This course example follows a nanobody, a single-domain antibody, as it was altered against a C_GCAxxG_C_C family protein from Bacillota. Residues are numbered sequentially along each chain, not by an antibody scheme. Binding changes and structures alike were computed; nothing here was measured in a laboratory.

Target: MGLSQKKEPEEEDMLRDNVKKYYLEQDYNCAETILRCIDEEYGIGLTEDDFKLVSAFGGGMGCGSSCGALCGAMAALGRLTVNTRAHATDGFKDTCADLVEAFRNKLGNTDCSELVKVYKKDDVRCLETVCLAADVFEEFYKKNVTK

Starting nanobody: DVQLVESGGGLVQAGGSLRLSCAASGFTISTVRMYWGRQAPGKGREWVSGIKPRSGKTAYASSVKGRFTISRDNAKNTLYLQMNNLKPEDTALYYCVKKVYRPIPNTAKVEEVYYWGQGTQVTVSS

Here is the predicted structure of the unmutated complex.
């Protein structure tokens, strides 16, 4: 289609631009925050009940395990790309692994317990981790997920 | 079925105002990205304004910023474009546009899909 503009009219917003709003101002955890940012940016139609599915991933599932922001991003990937079920989605396992690897390459680790040692600050908690996770998802999505 | 029906176009003198409406059906307008686009005679289509799902954050092409206002009424499932200080170069067929991200069956990919309405004509006389 011969549109004269390169892309839709939007502020040059990055996915990370809404992280502070959800994470600090509205007090969502890292998983809830990343999923809300992605829903607002792409319009994937999540209900308030849908967001609750990722609430338990915060704080590395409460025990310093896998990063909640990574798990929230993984939930968004599934919601965006799976038509019926995972096993009917060719290359889905590899795509998931690739997103996790992109996260690891950017942040250095996937474990909440290790990431807090590097990124956590007393006043803003894990804000930087969530912002970097948003950057990773945005770049990964544009390069590897959109047709 | 998704339908987008634009109305409110017409002939107006330069400096005047019009409000365009887009009645949406088959989906909830507040959960997807919505846009206004336009096509001037003999030219390609161009984007005019957009509104984000949920928050309703808006954006505008530089040529209309400060003069046009996009908004929506979620209860009526209707998108609006308030056009002020109209200029002859605003003359165009104006379209309501819905953007969605659709998973591509049997792949780990998505595609961007745009649904366009039929358009409503705006003509600005000098």
């Amino acid at each position: 289609m011969g549109l004269s503009q390169k892309k839709e009219p939007e502020e040059e917003d990055m996915l990370r631009d809404n992280v502070k709003k959800y994470y600090l101002e509205q007090d969502y955890n890292c998983a809830e925050t990343i999923l809300r940012c992605i829903d607002e940016e792409y319009g994937i139609g999540l209900t308030e009940d849908d967001f609750k599915l990722v609430s338990a991933f915060g704080g590395g599932m409460g025990c310093g395990s896998s990063c909640g922001a990574l798990c929230g991003a993984m939930a968004a990937l599934g919601r965006l790309t799976v038509n019926t079920r995972a096993h009917a989605t060719d290359g889905f396992k590899d795509t998931c692994a690739d997103l996790v690897e992109a996260f690891r390459n950017k942040l250095g680790n996937t474990d909440c317990s290790e990431l807090v040692k590097v990124y956590k600050k007393d006043d803003v908690r894990c804000l930087e981790t969530v912002c970097l996770a948003a950057d990773v998802f945005e770049e990964f999505y544009k390069k590897n997920v959109t047709k | 079925d998704v339908q987008l029906v634009e109305s409110g176009g017409g002939l107006v003198q330069a400096g005047g105002s019009l409000r365009l409406s887009c009645a949406a059906s088959g989906f909830t307008i507040s959960t997807v990205r919505m846009y206004w686009g336009r096509q001037a005679p003999g030219k390609g289509r161009e984007w005019v304004s957009g509104i984000k799902p949920r928050s309703g954050k808006t954006a505008y092409a530089s040529s209309v910023k400060g003069r046009f206002t996009i908004s929506r009424d979620n209860a009526k499932n209707t998108l609006y474009l308030q056009m002020n200080n109209l200029k002859p170069e605003d003359t165009a067929l104006y379209y309501c546009v819905k953007k969605v991200y659709r998973p591509i069956p049997n792949t780990a990919k998505v595609e961007e899909v745009y649904y366009w309405g039929q358009g409503t004509q705006v003509t600005v006389s000098s």

In the starting model, all three binder loops met the target. In CDR1, Arg33 formed salt bridges with the target's Glu10 and Glu41. In CDR2, Lys52 and Lys57 paired with the target's Asp13, and Arg54 with its Asp39. The long CDR3 lay against the target's Leu80 to Asn83 and its C-terminal end, where binder Val110 made backbone hydrogen bonds to Val145 and Lys147. The framework added Trp47, packed on the target's Leu3, Glu8 and Pro9.

Each trial changed the current lead, the best-ranked design up to that point. Try to guess each outcome before reading on.

## Trial 1: positions 53 and 103

The substitutions were tyrosine in place of Pro53 and aspartate in place of Pro103. In CDR2, Pro53 packed against the target's Glu40 and Gly43; in CDR3, Pro103 lay on its Thr81, Val82 and Asn83.

The pair ranked far worse, so the lead stayed as it was. The model could not place either new side chain with confidence. A likely reason is that both compact prolines lost their packing, though the pair cannot show which loss mattered more.

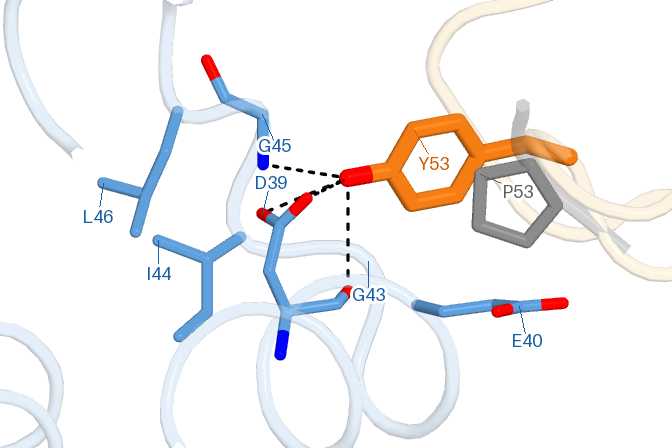
Tyrosine in place of Pro53 (old side chain gray, new one orange), with target residues including Glu40 and Gly43 in blue. Dashes in these pictures mark polar contacts in a single prediction; some don't hold up in repeat predictions, and the text doesn't count them.

## Trial 2: positions 59 and 99

Here serine took the place of Ala59 and proline the place of Lys99. Ala59, in CDR2, rested on the target's Pro9 and Glu10, while Lys99, in CDR3, made a salt bridge with its Glu8.

A large predicted loss followed, and the lead was kept. Neither new residue held a lasting contact, and binder Arg33 also lost its salt bridge with the target's Glu10. Proline carries no charge to offer Glu8, which probably hurt, but the share due to Ser59 is unknown.

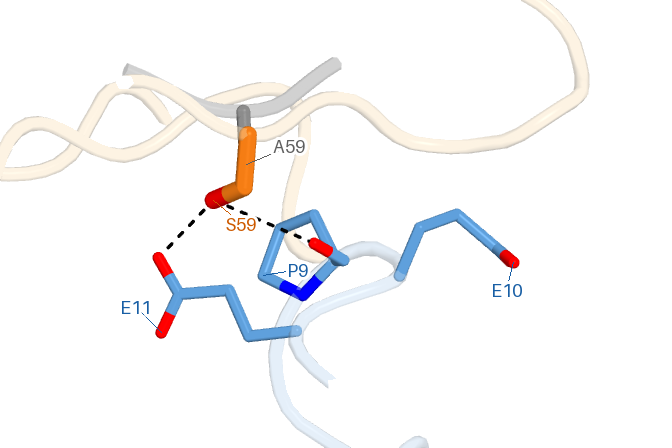
Serine in place of Ala59, near the target's Pro9, Glu10 and Glu11.

## Trial 3: position 35

Isoleucine was placed in CDR1 in place of Tyr35, which packed on the target's Glu8 and Pro9.

The predicted effect was close to neutral, and the substitution was not carried forward. Ile35 packed on the target's Leu3 instead, while the salt bridge between binder Lys99 and target Glu8 disappeared. The new hydrophobic contact may have made up for what was lost.

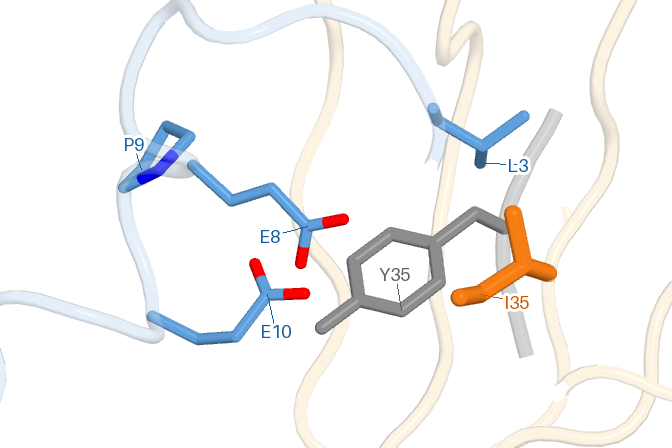
Isoleucine in place of Tyr35, with the target's Leu3, Glu8, Pro9 and Glu10.

## Trial 4: position 109

The next substitution was phenylalanine in place of Lys109 in CDR3. The lysine side chain hydrogen-bonded to the backbone of the target's Asn144 and packed on Val145.

Predicted binding hardly moved, so the lead remained. Phe109 packed on the target's Val145 and Lys147. Its added hydrophobic surface perhaps balanced the lost hydrogen bond.

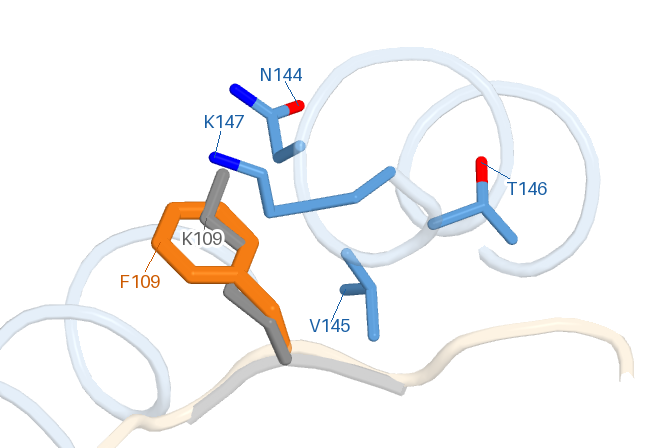
Phenylalanine in place of Lys109, beside the target's Asn144, Val145, Thr146 and Lys147.

## Trial 5: position 32

Isoleucine stood in place of Val32, a CDR1 residue that only grazed the target's Gly43.

The design ranked level with the lead, which was retained. Ile32 made the same marginal contact. So small a change in size, at so slight a contact, would be expected to matter little.

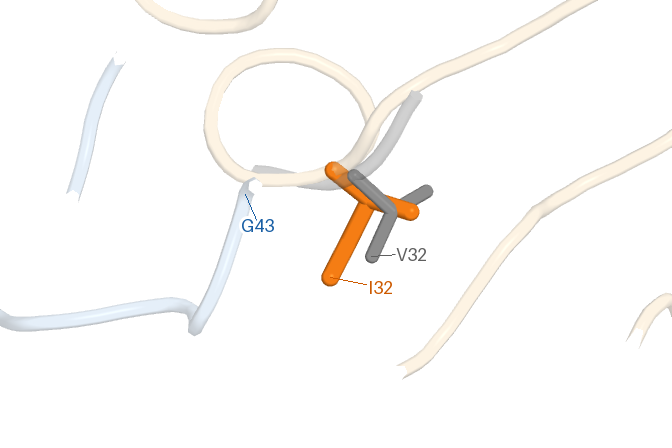
Isoleucine in place of Val32, with the target's Gly43.

## Trial 6: position 53

This trial put arginine, alone, in place of Pro53, which still packed on the target's Glu40 and Gly43.

It was predicted to bind far more weakly, and the lead was unchanged. No reliable position emerged for the arginine. Its charge might have been expected to suit nearby Glu40, so its length and bulk are the likelier problem.

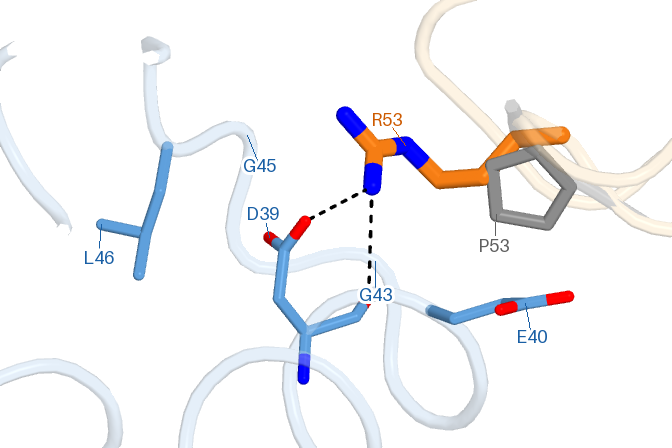
Arginine in place of Pro53, near target residues including Asp39, Glu40 and Gly43.

## Trial 7: positions 53 and 58

Two CDR2 substitutions came together: valine in place of Pro53, and glutamate in place of Thr58. The proline's partners were again the target's Glu40 and Gly43; the threonine just brushed its Glu11.

The pair ranked worse and was set aside. Val53 kept both of the proline's contacts, whereas Glu58 had no steady one. Adding negative charge near acidic Glu11 may have been unfavorable, but the two effects cannot be separated.

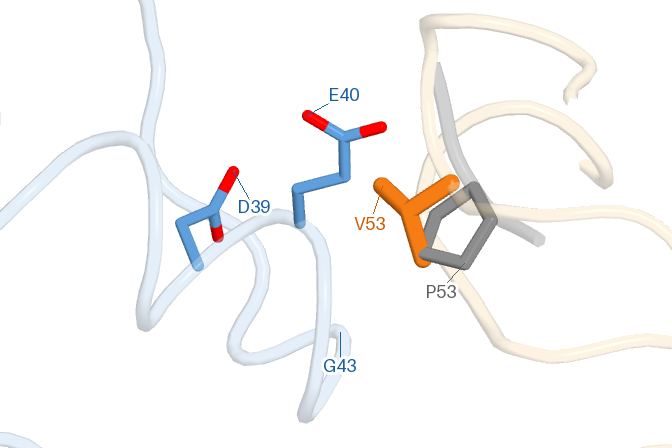
Valine in place of Pro53, with the target's Asp39, Glu40 and Gly43.

## Trial 8: positions 101 and 107

In CDR3, valine replaced both Tyr101 and Thr107. Tyr101 packed on the target's Tyr42, Leu80 and Tyr141; Thr107 lightly met its Thr81, Thr89 and Asp90.

The predicted effect was positive, and both valines were carried forward into a new lead. Val101 packed on the target's Ile44, Leu80 and Tyr141, while Val107 kept its predecessor's faint contacts. A smaller hydrophobic side chain seems to suit the surface around Ile44 and Leu80, though the credit belongs to the pair.

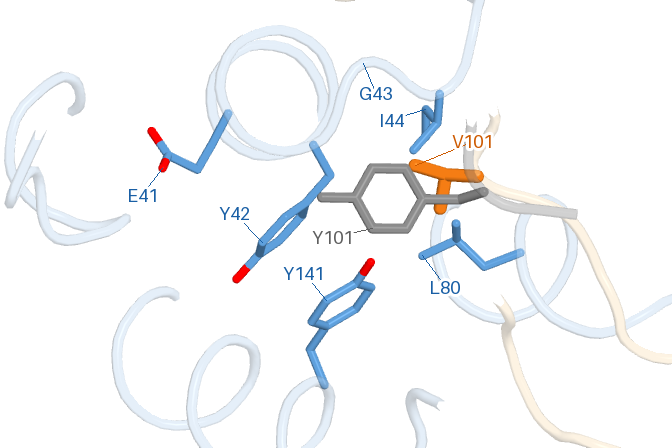
Valine in place of Tyr101, with target residues including Tyr42, Ile44, Leu80 and Tyr141.

## Trial 9: position 55

Glutamate went in place of Ser55 in CDR2, where the serine hydrogen-bonded to the target's Glu40.

There was no clear predicted gain or loss, and the lead stood. Glu55 formed a salt bridge with the target's Lys21, but the bond to Glu40 was gone. The exchange of one polar contact for another may explain the even result.

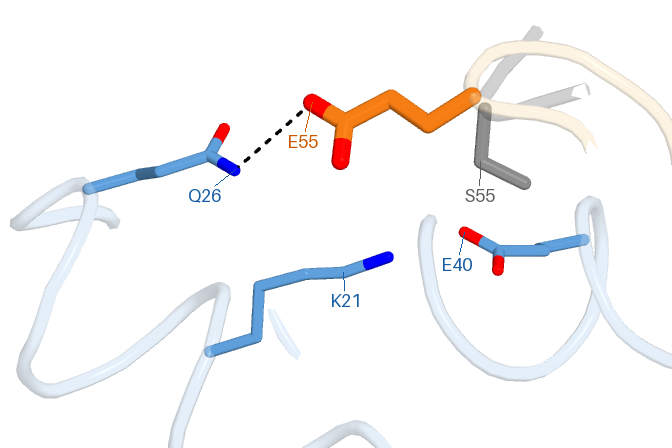
Glutamate in place of Ser55, with the target's Lys21, Gln26 and Glu40.

## Trial 10: position 110

Isoleucine was put in place of Val110 in CDR3. In the current lead, this valine packed on the target's Leu80 and Val145, and its backbone hydrogen-bonded with Asn144 and Thr146.

This ranked better and became the current lead. Ile110 kept those backbone bonds and packed on the target's Leu80, Thr81, Tyr141, Asn144 and Val145. The slightly larger hydrophobic side chain probably covered more of the surface, and as a lone substitution it can take the credit.

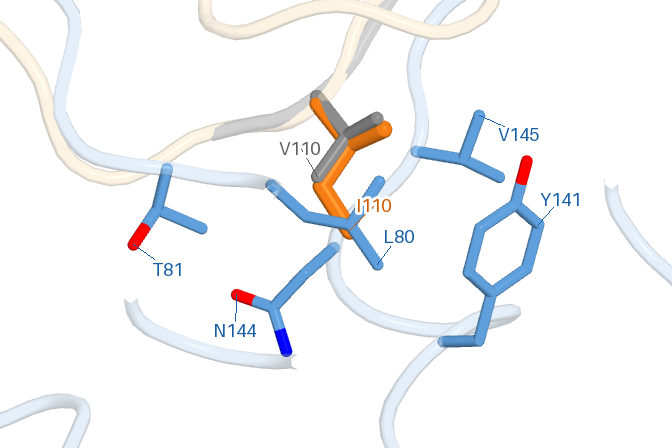
Isoleucine in place of Val110, among the target's Leu80, Thr81, Tyr141, Asn144 and Val145.

## Trial 11: position 99

Tyrosine was tried in place of Lys99, the CDR3 residue in a salt bridge with the target's Glu8.

A large predicted loss resulted, and the lead was kept. Tyr99 only skimmed the target's Tyr42 and Tyr141, and binder Arg33 lost its salt bridge with Glu10. An uncharged ring could not replace the lysine's positive charge beside Glu8, which is one plausible cause.

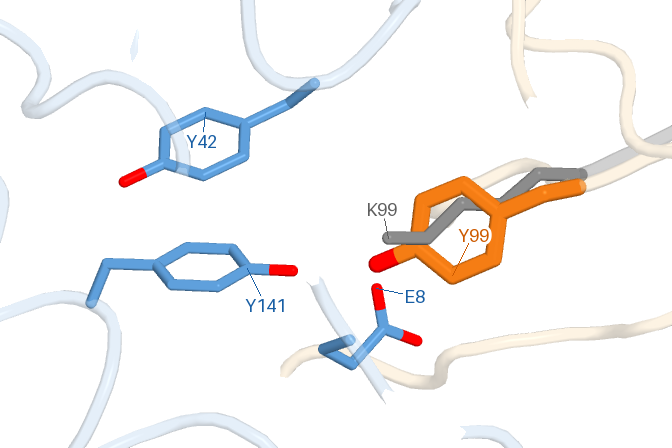
Tyrosine in place of Lys99, with the target's Glu8, Tyr42 and Tyr141.

## Trial 12: positions 103 and 106

Two more CDR3 substitutions were paired: methionine in place of Pro103, and glutamine in place of Asn106. Pro103 packed on the target's Leu80, Thr81, Val82 and Asn83; Asn106 shared a backbone hydrogen bond with its Asp90.

The pair was predicted to bind more weakly and was dropped. Met103 reached other parts of the target, including Thr95 and Phe140, and gained a backbone bond with Leu80. Gln106 packed on Asp90 without the backbone bond, and binder Ala108 lost its own bond there. Those losses may have outweighed the new packing, but the contacts do not settle it.

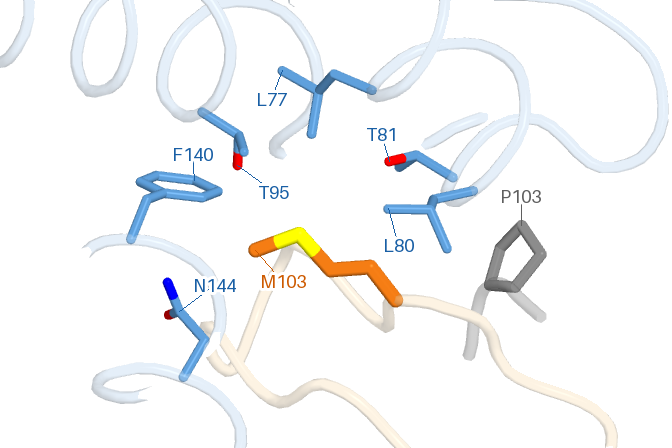
Methionine in place of Pro103, with the old binder laid onto the new pose, near target residues including Leu80, Thr95 and Phe140.

## Trial 13: positions 35 and 53

Valine took the place of Tyr35, and glycine that of Pro53. In the current lead, Tyr35 hydrogen-bonded to the target's Glu8 and Glu10 and also packed on Pro9; Pro53 packed on its Glu40 and Gly43.

The pair ranked far worse, leaving the lead in place. Val35 packed on the target's Leu3, and Gly53 had no steady contact. Valine cannot make the tyrosine's side-chain hydrogen bonds, and glycine has no side chain to pack, so either change could have contributed.

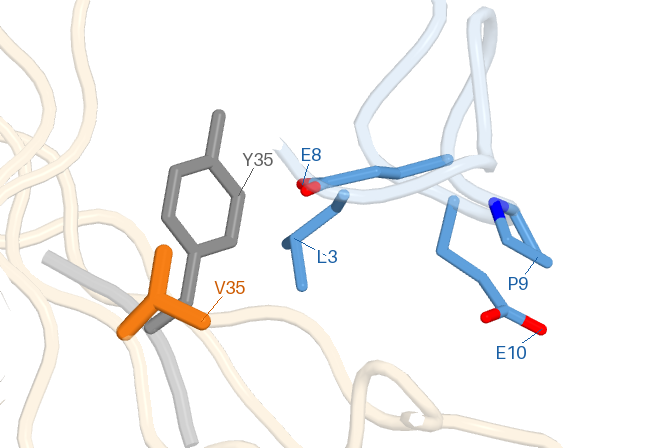
Valine in place of Tyr35, with the target's Leu3, Glu8, Pro9 and Glu10.

## Trial 14: positions 31 and 33

In CDR1, isoleucine was placed in place of Thr31 and lysine in place of Arg33. Thr31 packed on the target's Gly45 and shared a backbone hydrogen bond with it. Arg33 made salt bridges with the target's Glu10 and Glu41, and its side chain also bonded to the backbone of Glu41.

The predicted effect was positive, and both substitutions entered the new lead. Ile31 still packed on Gly45, without the backbone bond. Lys33 kept the salt bridge with Glu10 and the bond to Glu41's backbone, lost the salt bridge with Glu41, and packed on Glu10, Glu41, Tyr42 and Gly43. That wider packing may have helped, but the contacts do not show which substitution produced the gain.

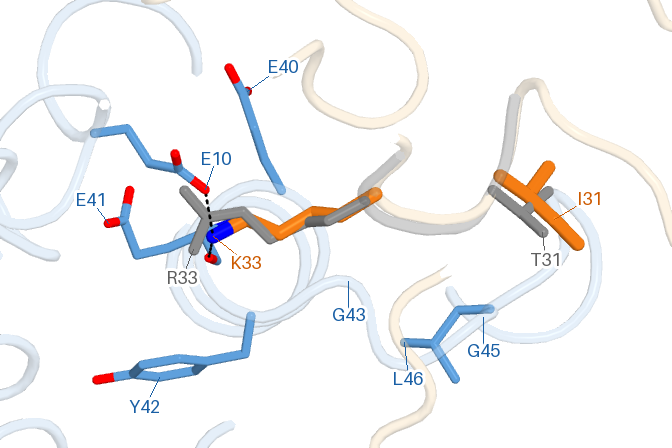
Isoleucine in place of Thr31 and lysine in place of Arg33, with target residues including Glu10, Glu41, Tyr42 and Gly45.

## Trial 15: positions 52 and 101

Tyrosine came in place of Lys52 in CDR2, and leucine in place of Val101 in CDR3. Lys52 made salt bridges with the target's Asp13 and Glu41; Val101 packed on its Ile44, Leu80 and Tyr141.

The result was a large predicted loss, and the lead was unchanged. Tyr52 packed on Glu41 but made no salt bridge, while Leu101 kept the valine's contacts and added Tyr42. Losing a positive charge among acidic residues is the likelier cause, though leucine was never tested alone.

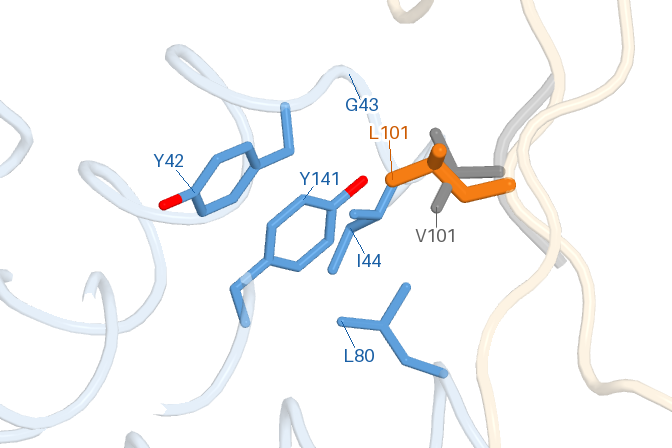
Leucine in place of Val101, with target residues including Tyr42, Ile44, Leu80 and Tyr141.

## Trial 16: position 33

Asparagine was tried in place of Lys33, which made a salt bridge with the target's Glu10 and packed on Glu10, Glu41, Tyr42 and Gly43.

It ranked worse and was not adopted. The asparagine side chain hydrogen-bonded to the backbone of Gly43, but the other contacts were gone. Being shorter and uncharged, it probably could not answer the acidic Glu10.

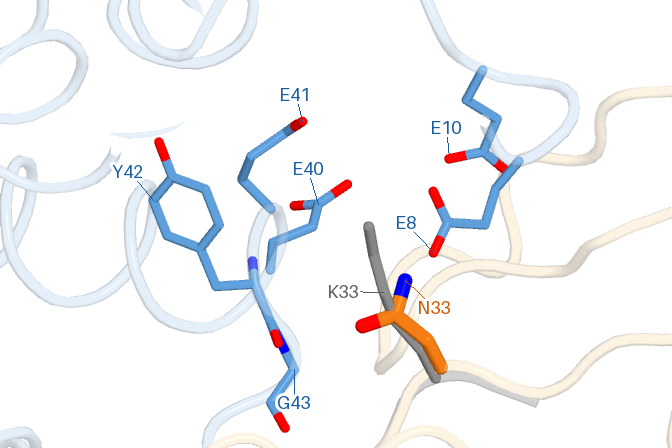
Asparagine in place of Lys33, with target residues including Glu10, Glu41, Tyr42 and Gly43.

## The final design

The best design overall was the lead from Trial 14. It carried Ile31, Lys33, Val101, Val107 and Ile110, and was predicted to bind far more tightly than the starting nanobody.

Final nanobody: DVQLVESGGGLVQAGGSLRLSCAASGFTISIVKMYWGRQAPGKGREWVSGIKPRSGKTAYASSVKGRFTISRDNAKNTLYLQMNNLKPEDTALYYCVKKVVRPIPNVAKIEEVYYWGQGTQVTVSS

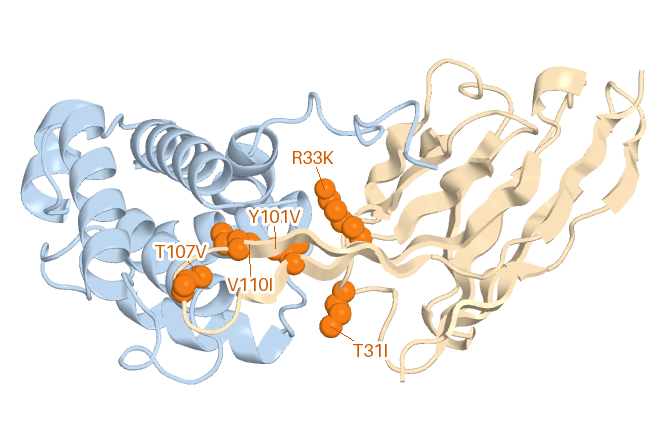
The whole final complex, with the target pale blue, the binder pale orange and the side chains that differ from the start shown as orange spheres.

## What this target wants from a binder

The predictions favor positive charge facing the target's acidic residues. At binder position 33, lysine served well beside Glu10 and Glu41, and asparagine ranked worse. At 99, lysine was favored over tyrosine, although its salt bridge with Glu8 also vanished in the neutral Trial 3, so that contact alone may not explain the loss. Lys52 probably matters in the same way, but it was tested only alongside another change.

Against the target's Leu80, Tyr141 and Val145, the predictions favor fitted hydrophobic side chains. Isoleucine at 110 is the clearest case. Valine at 101 did well as part of a pair; leucine there remains unresolved.

Position 53 favors proline. Arginine alone was strongly disfavored, and tyrosine, valine and glycine all appeared in pairs that ranked worse. Pro103 and Asn106 are also best left alone on present evidence, since changes there came only in losing pairs.

Positions 32, 55 and 109 tolerated single substitutions with little predicted effect. Position 35 accepted isoleucine, but valine there fell in a losing pair. The main things to avoid are giving up positive charge near the acidic residues, putting a long side chain such as arginine at position 53, and judging a design by its number of contacts alone.